User: A tryptophan sits among leucines and tyrosines at this site on a DUF7079 domain-containing protein from Pseudoalteromonas. The binder is a helical minibinder of 85 residues.

Target: MRSASTDLDNRAPVWLALSELFLDTAVSDHYDAIARCCAHSPYSLNELAFILHYEVAPVLWRNLLSPAGHWSGFDEQWLISAVKAHVLSARTPLRRALLYLYSLCYRRYLHHHWQALAPRIKLWRQVQGNA

Starting binder: MERLREELIDAEFQFGMLEFRYELVMFALGITEALLAAGGLSEEEEEELEEEIEFYRRKRDDLRRRLRRTRRRIRELIREIRRAA

Structure prediction before any mutation:
């Protein structure tokens, strides 16, 4: 998979779509739209899972803790900049340890949603034909 | 089907999602408190962790309140469904 810095045109729409999993609303209403956008991307299901777990979730998982958070979506420019900064950043040993330990918990949240998303991505790719 | 049953399904889904978010914040809070208590951090690192702990404690309290409200809503819906039967 190409690095995000050289593949931004393909990666940014996926980041925006997957970010909807972190809104403080009924996220299941968004599954079809998220899956449709992911299905149009050039990424495999494994690559899409990687983008979700290692590029988007580390930036946005704290929004899951805010009951008065975003209902209508994250600001596009902010989100793209924040995820890009995360992907490119060097981290202190303390920050790396915290990110790893926090991920053990939100990984379960992501697994739940991924089980719902992956079949929908497959379905959208079938009805659109192979790209 | 009946509006009340649909509302109950939605409330139970919300309760499960809030419960998961509560588990997430309690896990993050526990890790951060443990790292602070272990020592060996600079003053700046300790202040950073203390600010994170306060953030997680506020979210914990918010989630506790929402969990109580949603549990009450579920109980009310169950009673109303039983009365309509």
């Amino acid at each position: 998979m190409r690095s995000a810095s050289t593949d931004l045109d393909n990666r940014a729409p996926v980041w925006l779509a997957l970010s909807e999993l972190f809104l403080d609303t009924a996220v299941s209403d968004h599954y079809d739209a998220i899956a449709r956008c992911c299905a149009h991307s050039p990424y495999s299901l494994n690559e899409l899972a990687f983008i979700l777990h290692y590029e988007v979730a580390p930036v946005l998982w704290r929004n899951l803790l805010s009951p008065a958070g975003h209902w209508s979506g994250f600001d596009e420019q902010w989100l793209i900049s924040a995820v890009k900064a995360h992907v490119l950043s060097a981290r202190t040993p303390l920050r790396r340890a915290l990110l790893y330990l926090y991920s053990l918990c939100y990984r379960r949240y992501l697994h739940h949603h991924w089980q719902a998303l992956a079949p929908r991505i497959k379905l959208w790719r079938q009805v659109q034909g192979n790209a | 089907m009946e509006r009340l049953r649909e509302e109950l399904i939605d409330a139970e889904f919300q309760f499960g999602m809030l419960e998961f978010r509560y588990e997430l914040v309690m896990f993050a809070l526990g890790i951060t408190e443990a790292l602070l208590a272990a020592g060996g951090l600079s003053e700046e690192e300790e202040e950073e962790l203390e600010e994170e702990i306060e953030f997680y404690r506020r979210k914990r309290d918010d989630l506790r309140r929402r969990l109580r409200r949603t549990r009450r809503r579920i109980r009310e819906l169950i009673r109303e469904i039983r009365r309509a039967a």

How are replacements judged?

Reply: Each candidate is built on, and compared with, the best design so far, called the reference. Structures and outcomes alike are computed, not measured.

User: On the binder's first helix, Phe13 has no lasting target contact, while Phe20 rests on target Tyr109. I'm curious whether p.Phe13Glu with p.Phe20Tyr is predicted to hold the target more firmly.

Reply: Yes, far more firmly in the prediction, and this becomes the reference. Tyr20 lies against both Arg108 and Tyr109 of the target, while Glu13 makes no steady contact. The broader aromatic contact is the likelier cause, though neither replacement is tested alone.

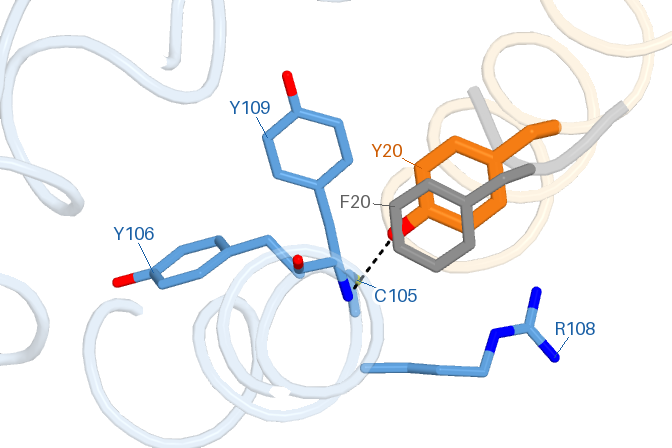
Binder p.Phe20Tyr, with the old side chain gray, the new one orange, and target residues including Arg108 and Tyr109 blue. Throughout, dashed lines are the polar contacts of just the one model drawn; the text goes by what most predictions agree on, which may be fewer bonds.

User: Binder Ala28, in the first helix, nestles against target Trp61 and Tyr102; Asp62, in the second, grazes target Pro67. What are p.Ala28Ser and p.Asp62Tyr likely to do to binding?

Reply: They are predicted to diminish it greatly. No reliable pose emerges, so new contacts are unknown. A hydroxyl may be unwelcome between aromatic rings, but Tyr62 could also be responsible.

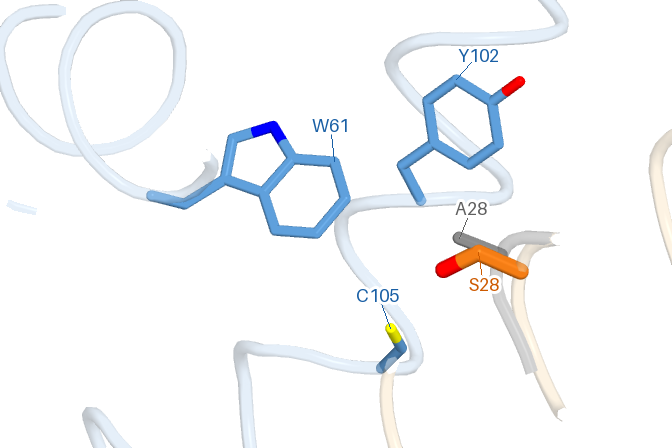
Binder p.Ala28Ser beside target Trp61, Tyr102 and Cys105.

User: Suppose p.Ala28Ser comes instead with p.Glu48Leu, replacing a second-helix glutamate that forms a salt bridge with target Arg95. Would the binder hold on more firmly?

Reply: No, the predicted hold is far weaker, again without a trustworthy pose. The shared serine draws suspicion, although removing a salt bridge may also cost something.

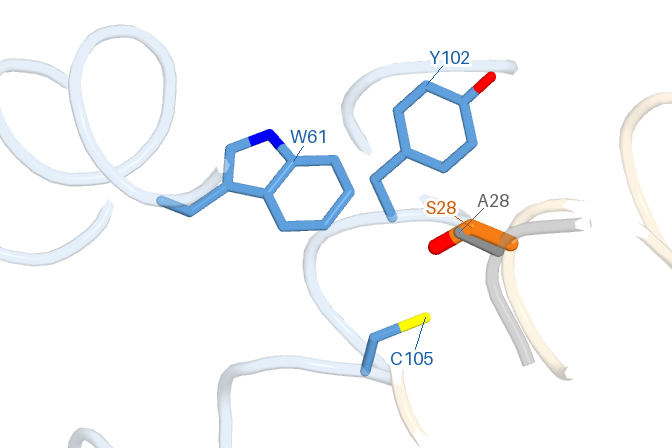
Binder p.Ala28Ser facing target Trp61 and Tyr102.

User: Binder Phe55, in the second helix, leans on target Arg62. How should p.Phe55Asp, combined with p.Ala28Lys beside the target's aromatic rings, rank?

Reply: Far below the reference in predicted binding. The binder cannot be placed with confidence. Both replacements put charge where nonpolar side chains meet the target, which plausibly disrupts the fit.

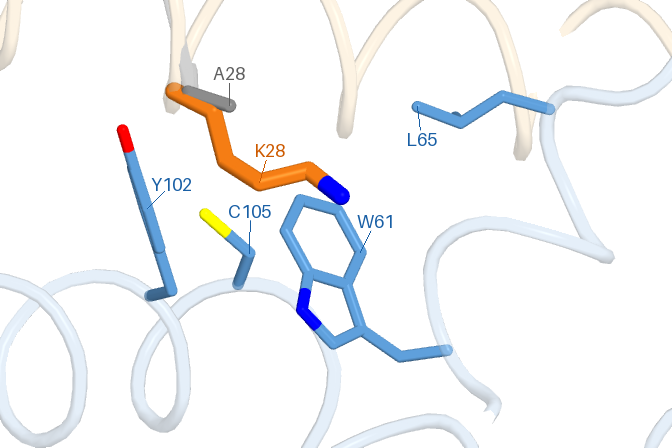
Binder p.Ala28Lys, overlaid on the reference pose, with target Trp61, Leu65 and Tyr102.

User: Binder Leu41, in the loop, brushes target Leu94; Leu49, in the second helix, sits against target Leu94 and Leu98. True or false: p.Leu41Met with p.Leu49Ile strengthens binding.

Reply: False; predicted binding gets weaker. Met41 still only brushes Leu94, and Ile49 keeps just a faint contact with Leu98. Looser packing may contribute, but the two effects cannot be separated.

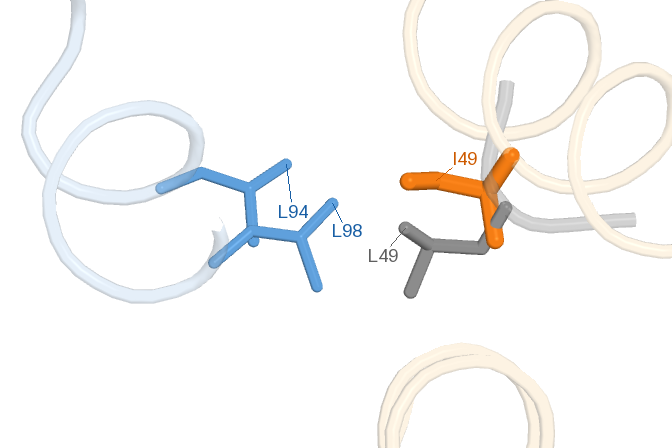
Binder p.Leu49Ile near target Leu94 and Leu98.

User: Binder Phe27, in the first helix, covers target Leu104 and Cys105, and binder Asp62 skims target Pro67. Does p.Phe27Leu with p.Asp62Val leave the target more firmly bound?

Reply: Yes, far more firmly as modelled, and both carry forward. Leu27 touches only Cys105, while Val62 settles onto Pro67. A nonpolar valine should suit the proline ring better than a carboxylate does, though the smaller residue at 27 may help too.

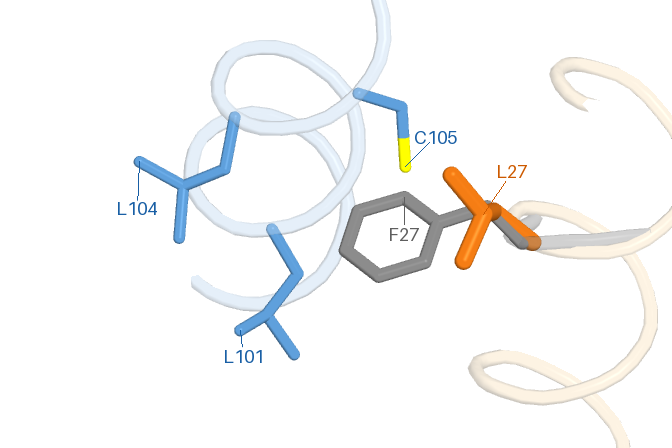
Binder p.Phe27Leu with target Leu101, Leu104 and Cys105.

User: In the binder's first helix, Leu24 contacts target Trp61, Leu64, Leu65, Cys105 and Tyr106, and Val25 contacts target Leu65. What is the likely effect of p.Leu24Met with p.Val25Ala?

Reply: Enhanced binding is predicted, making this the reference. Met24 keeps those partners except Trp61, and Ala25 hardly reaches Leu65. Binder Tyr20 gains a hydrogen bond to the backbone of target Tyr109, and binder Leu35 and Leu49 gain packing, although the salt bridges to target Arg95 and a hydrogen bond to target Tyr102 disappear. Flexible methionine beside a smaller neighbour may let the helices seat better.

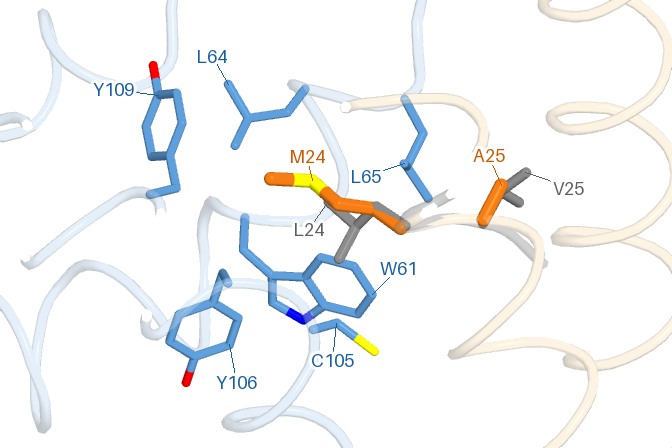
Binder p.Leu24Met and p.Val25Ala with target Leu64, Leu65, Cys105 and Tyr106.

User: Binder Arg21, a turn from Met24, forms a salt bridge with target Asp24 and touches target Leu64. With p.Arg21Asn and p.Met24Ile, would the grip be firmer?

Reply: No, it is predicted to be less firm. Asn21 hydrogen-bonds to the Leu64 backbone but loses the salt bridge. Ile24 gains target Trp61 while giving up Leu64 and Tyr106. The missing charge pair is one plausible cause.

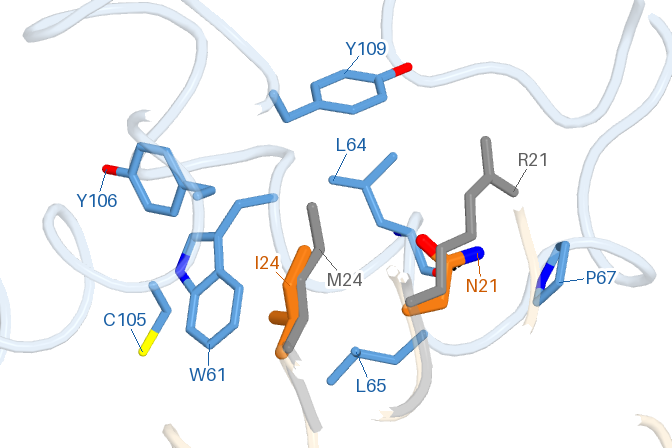
Binder p.Arg21Asn and p.Met24Ile with target Trp61, Leu64 and Leu65.

User: Binder Lys59, in the second helix, lies along target Leu65 and hydrogen-bonds to target Ser66; binder Leu41 just reaches target Leu94. Where does p.Leu41Val with p.Lys59Thr rank?

Reply: Below the reference, by prediction. Val41 meets Leu94 more fully and Thr59 retains Leu65, but the hydrogen bond goes, as does binder Arg66's packing against target Pro67. Threonine is probably too short to reach Ser66.

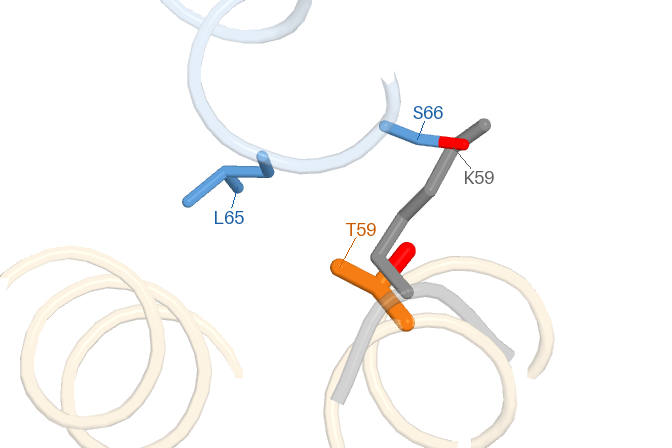
Binder p.Lys59Thr beside target Leu65 and Ser66.

User: Binder Glu6 and Gln14, early in the first helix, have no steady target partners. True or false: p.Glu6Lys with p.Gln14Met strengthens binding.

Reply: False; computed binding is essentially unchanged, and the reference stays. Neither new side chain engages the target, which probably explains it, although binder Met17 picks up target Pro67.

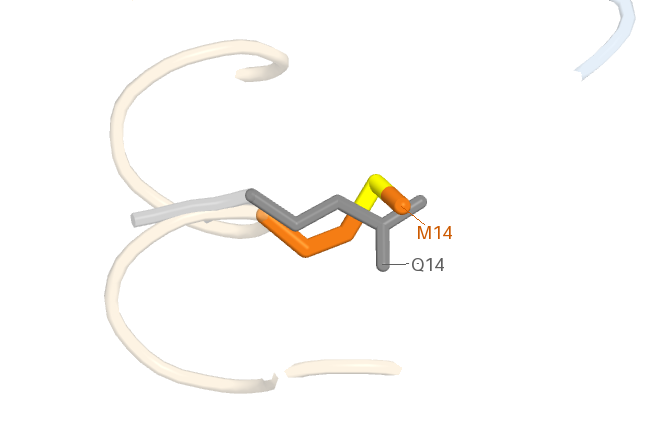
Binder p.Gln14Met, with no target residue close enough to draw.

User: Binder Ala28 now rests on target Tyr102, and binder Glu48 grazes target Leu94. I wonder whether p.Ala28Glu with p.Glu48Asn gives a firmer hold.

Reply: No, a far weaker one is predicted, with no dependable pose to inspect. Burying a carboxylate against an aromatic surface is a likely penalty.

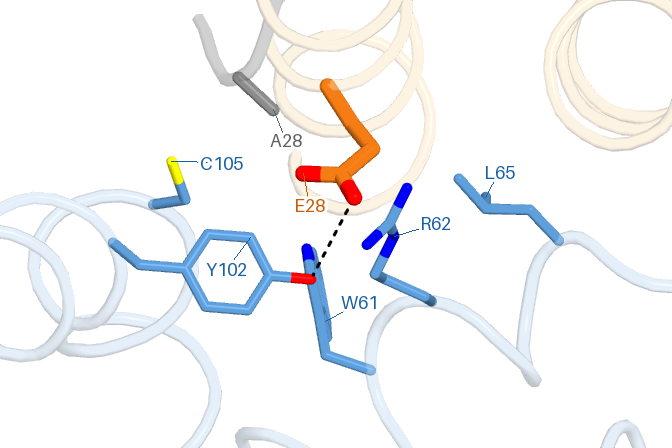
Binder p.Ala28Glu with target Trp61, Arg62 and Tyr102.

User: A turn beyond Ala28, binder Ile31 contacts target Leu101 and Tyr102. What should p.Ala28Asp with p.Ile31Met do to binding?

Reply: The expectation is a steep drop. The placement is too uncertain for contacts to be read, but aspartate would bring charge into the same nonpolar spot. Methionine's share is unknown.

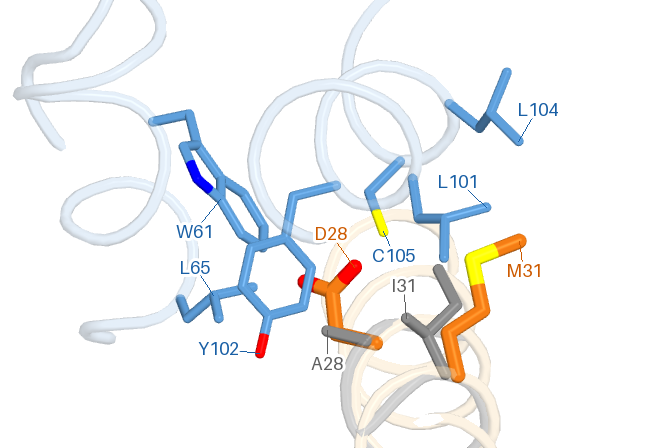
Binder p.Ala28Asp and p.Ile31Met, overlaid on the reference pose, with target Trp61, Leu101 and Tyr102.

User: If the binder takes p.Ala28Leu and p.Phe55Leu, at its contacts with target Tyr102 and Arg62 respectively, does it hold more firmly?

Reply: No, far less firmly in the model. Leu28 reaches target Trp61, Tyr102, Cys105 and Tyr106, and Leu55 keeps Arg62. However, binder Leu35, Lys59 and Arg66 lose interactions with target Leu101, Ser66 and Pro67, respectively. Every larger residue tried at 28 accompanies a large predicted loss, suggesting that space is tight whatever the polarity.

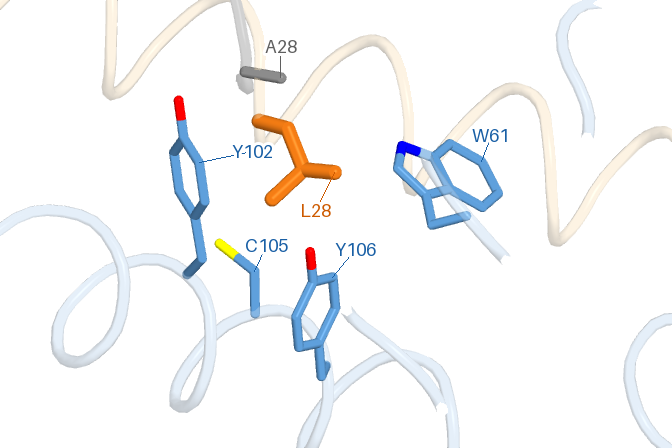
Binder p.Ala28Leu among target Trp61, Tyr102, Cys105 and Tyr106.

User: Binder Ile31 touches target Leu101 and Tyr102; Arg66, in the second helix, rests on target Pro67 and hydrogen-bonds to its backbone. How does p.Ile31Phe with p.Arg66Ile rank?

Reply: Level with the reference in predicted binding, so neither is kept. Phe31 spans target Leu101, Leu104 and Cys105, and Ile66 touches Pro67 without the hydrogen bond. Gains and losses may cancel.

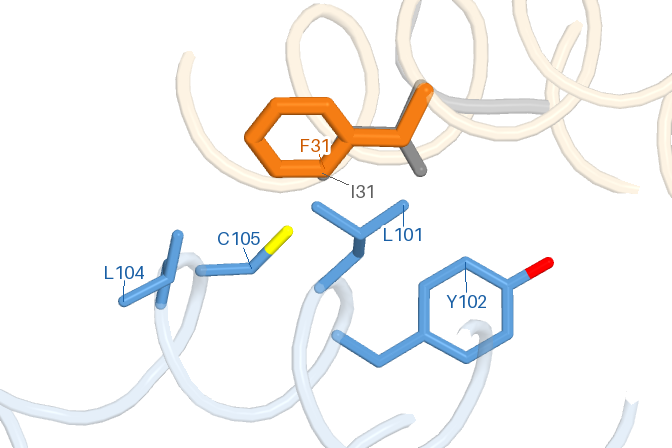
Binder p.Ile31Phe with target Leu101, Tyr102, Leu104 and Cys105.

User: Binder Leu35, in the first helix, meets target Leu98 and Leu101, and binder Leu49 meets target Leu94 and Leu98. True or false: p.Leu35Met with p.Leu49Ile strengthens binding.

Reply: False; modelled binding stays about the same, and the reference stands. Met35 contacts Leu94 and Leu98, while Ile49 keeps Leu94. This leucine patch seems to tolerate some reshuffling of nonpolar partners.

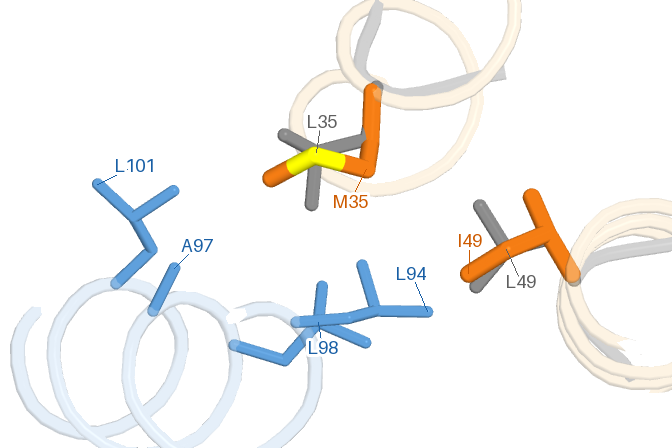
Binder p.Leu35Met and p.Leu49Ile with target Leu94, Leu98 and Leu101.

User: Binder Arg21 pairs with target Asp24 and touches Leu64, while binder Leu41 skims target Leu94. Is the target held more firmly with p.Arg21Ile and p.Leu41Tyr?

Reply: No, less firmly, according to the prediction. Ile21 shifts to target Leu65 and Pro67, and Tyr41 lies against Leu94. Both candidates lacking Arg21 fall behind, hinting that its salt bridge matters, but so do all those replacing Leu41.

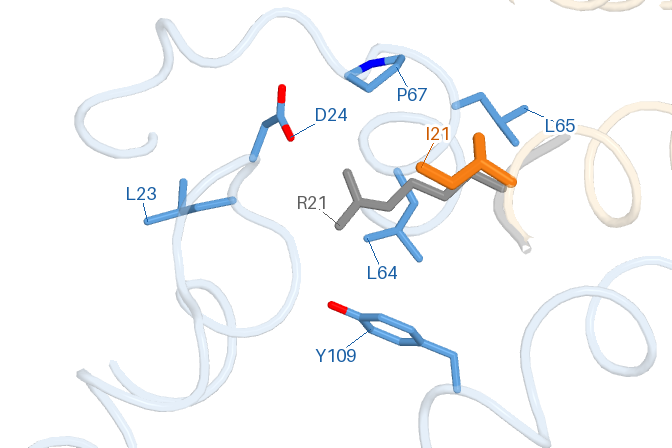
Binder p.Arg21Ile near target Asp24, Leu64, Leu65 and Pro67.

User: Binder Met24 sits among target Leu64, Leu65, Cys105 and Tyr106; Glu45, in the second helix, touches target Leu94. What are p.Met24Phe and p.Glu45Asp likely to do?

Reply: Diminish predicted binding sharply. Asp45 retains Leu94, but Phe24 loses Leu65, and binder Ile31 comes off target Tyr102. A rigid ring may fit poorly in a space that accepts aliphatic chains.

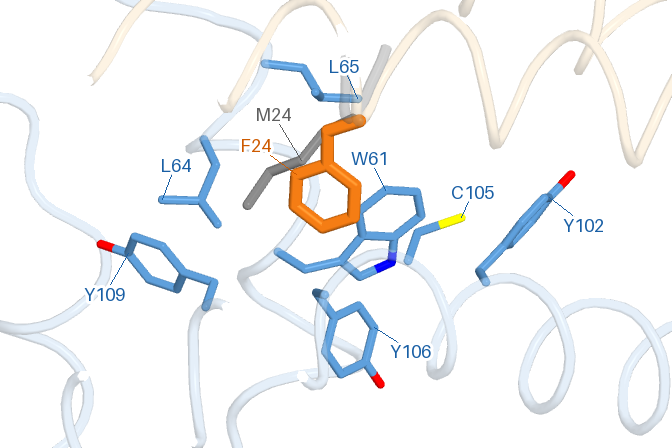
Binder p.Met24Phe with target Leu64, Leu65, Cys105 and Tyr106.

User: Given p.Met24Ile in that same space, plus p.Leu35Phe where leucine meets target Leu98 and Leu101, would the binder hold tighter?

Reply: No, about as firmly as before in the prediction, so neither carries forward. Ile24 trades target Leu64 for Trp61, and Phe35 spreads over target Leu94, Ala97, Leu98 and Leu101. Isoleucine thus looks tolerable, pointing toward Asn21 in the earlier pairing, unless Phe35 compensates here.

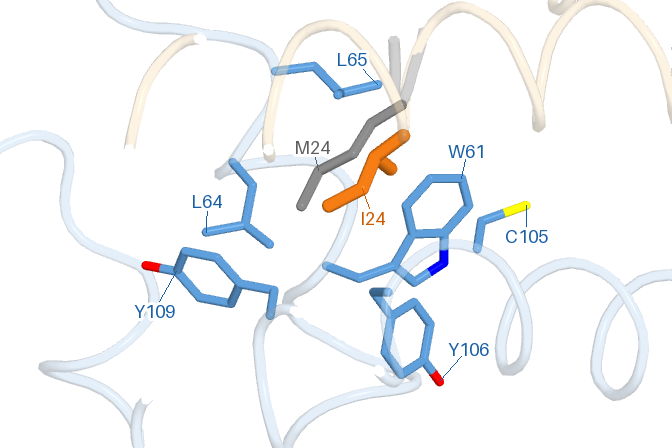
Binder p.Met24Ile with target Trp61, Leu65, Cys105 and Tyr106.

User: Which design is best overall?

Reply: The one carrying p.Phe13Glu, p.Phe20Tyr, p.Leu24Met, p.Val25Ala, p.Phe27Leu and p.Asp62Val. Its predicted binding is far better than the starting binder's, and its interface is modelled with confidence.

Final binder: MERLREELIDAEEQFGMLEYRYEMAMLALGITEALLAAGGLSEEEEEELEEEIEFYRRKRDVLRRRLRRTRRRIRELIREIRRAA

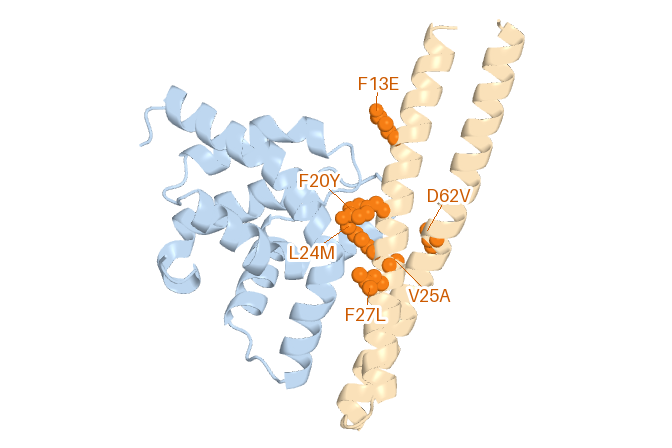
The final complex, with the target pale blue, the binder pale orange, and side chains that differ from the start as orange spheres.

User: What does this target want from a binder?

Reply: The predictions favor a close-fitting nonpolar face built from two helices. At its centre are a small alanine at binder position 28, against target Tyr102, and an aliphatic chain such as methionine at 24, beside Ala25. Binder Leu27, Ile31, Leu35 and Leu49 follow the target's surface from Leu94 to Cys105, with some latitude at 31 and 35, and Val62 covers target Pro67. Binder Tyr56 contacts target Trp61, and binder Thr32 hydrogen-bonds to target Tyr102, though neither is varied.

Around that core, the predictions favor side chains that combine packing with polar bonds: Tyr20 at target Arg108 and Tyr109, Arg21 at target Asp24 and Leu64, and Lys59 at target Leu65 and Ser66. They disfavor anything larger than alanine at 28, phenylalanine at 24, and giving up Arg21, Lys59 or possibly Leu41. Because replacements always come in pairs, each preference is an inference, and keeping position 28 small has the most support.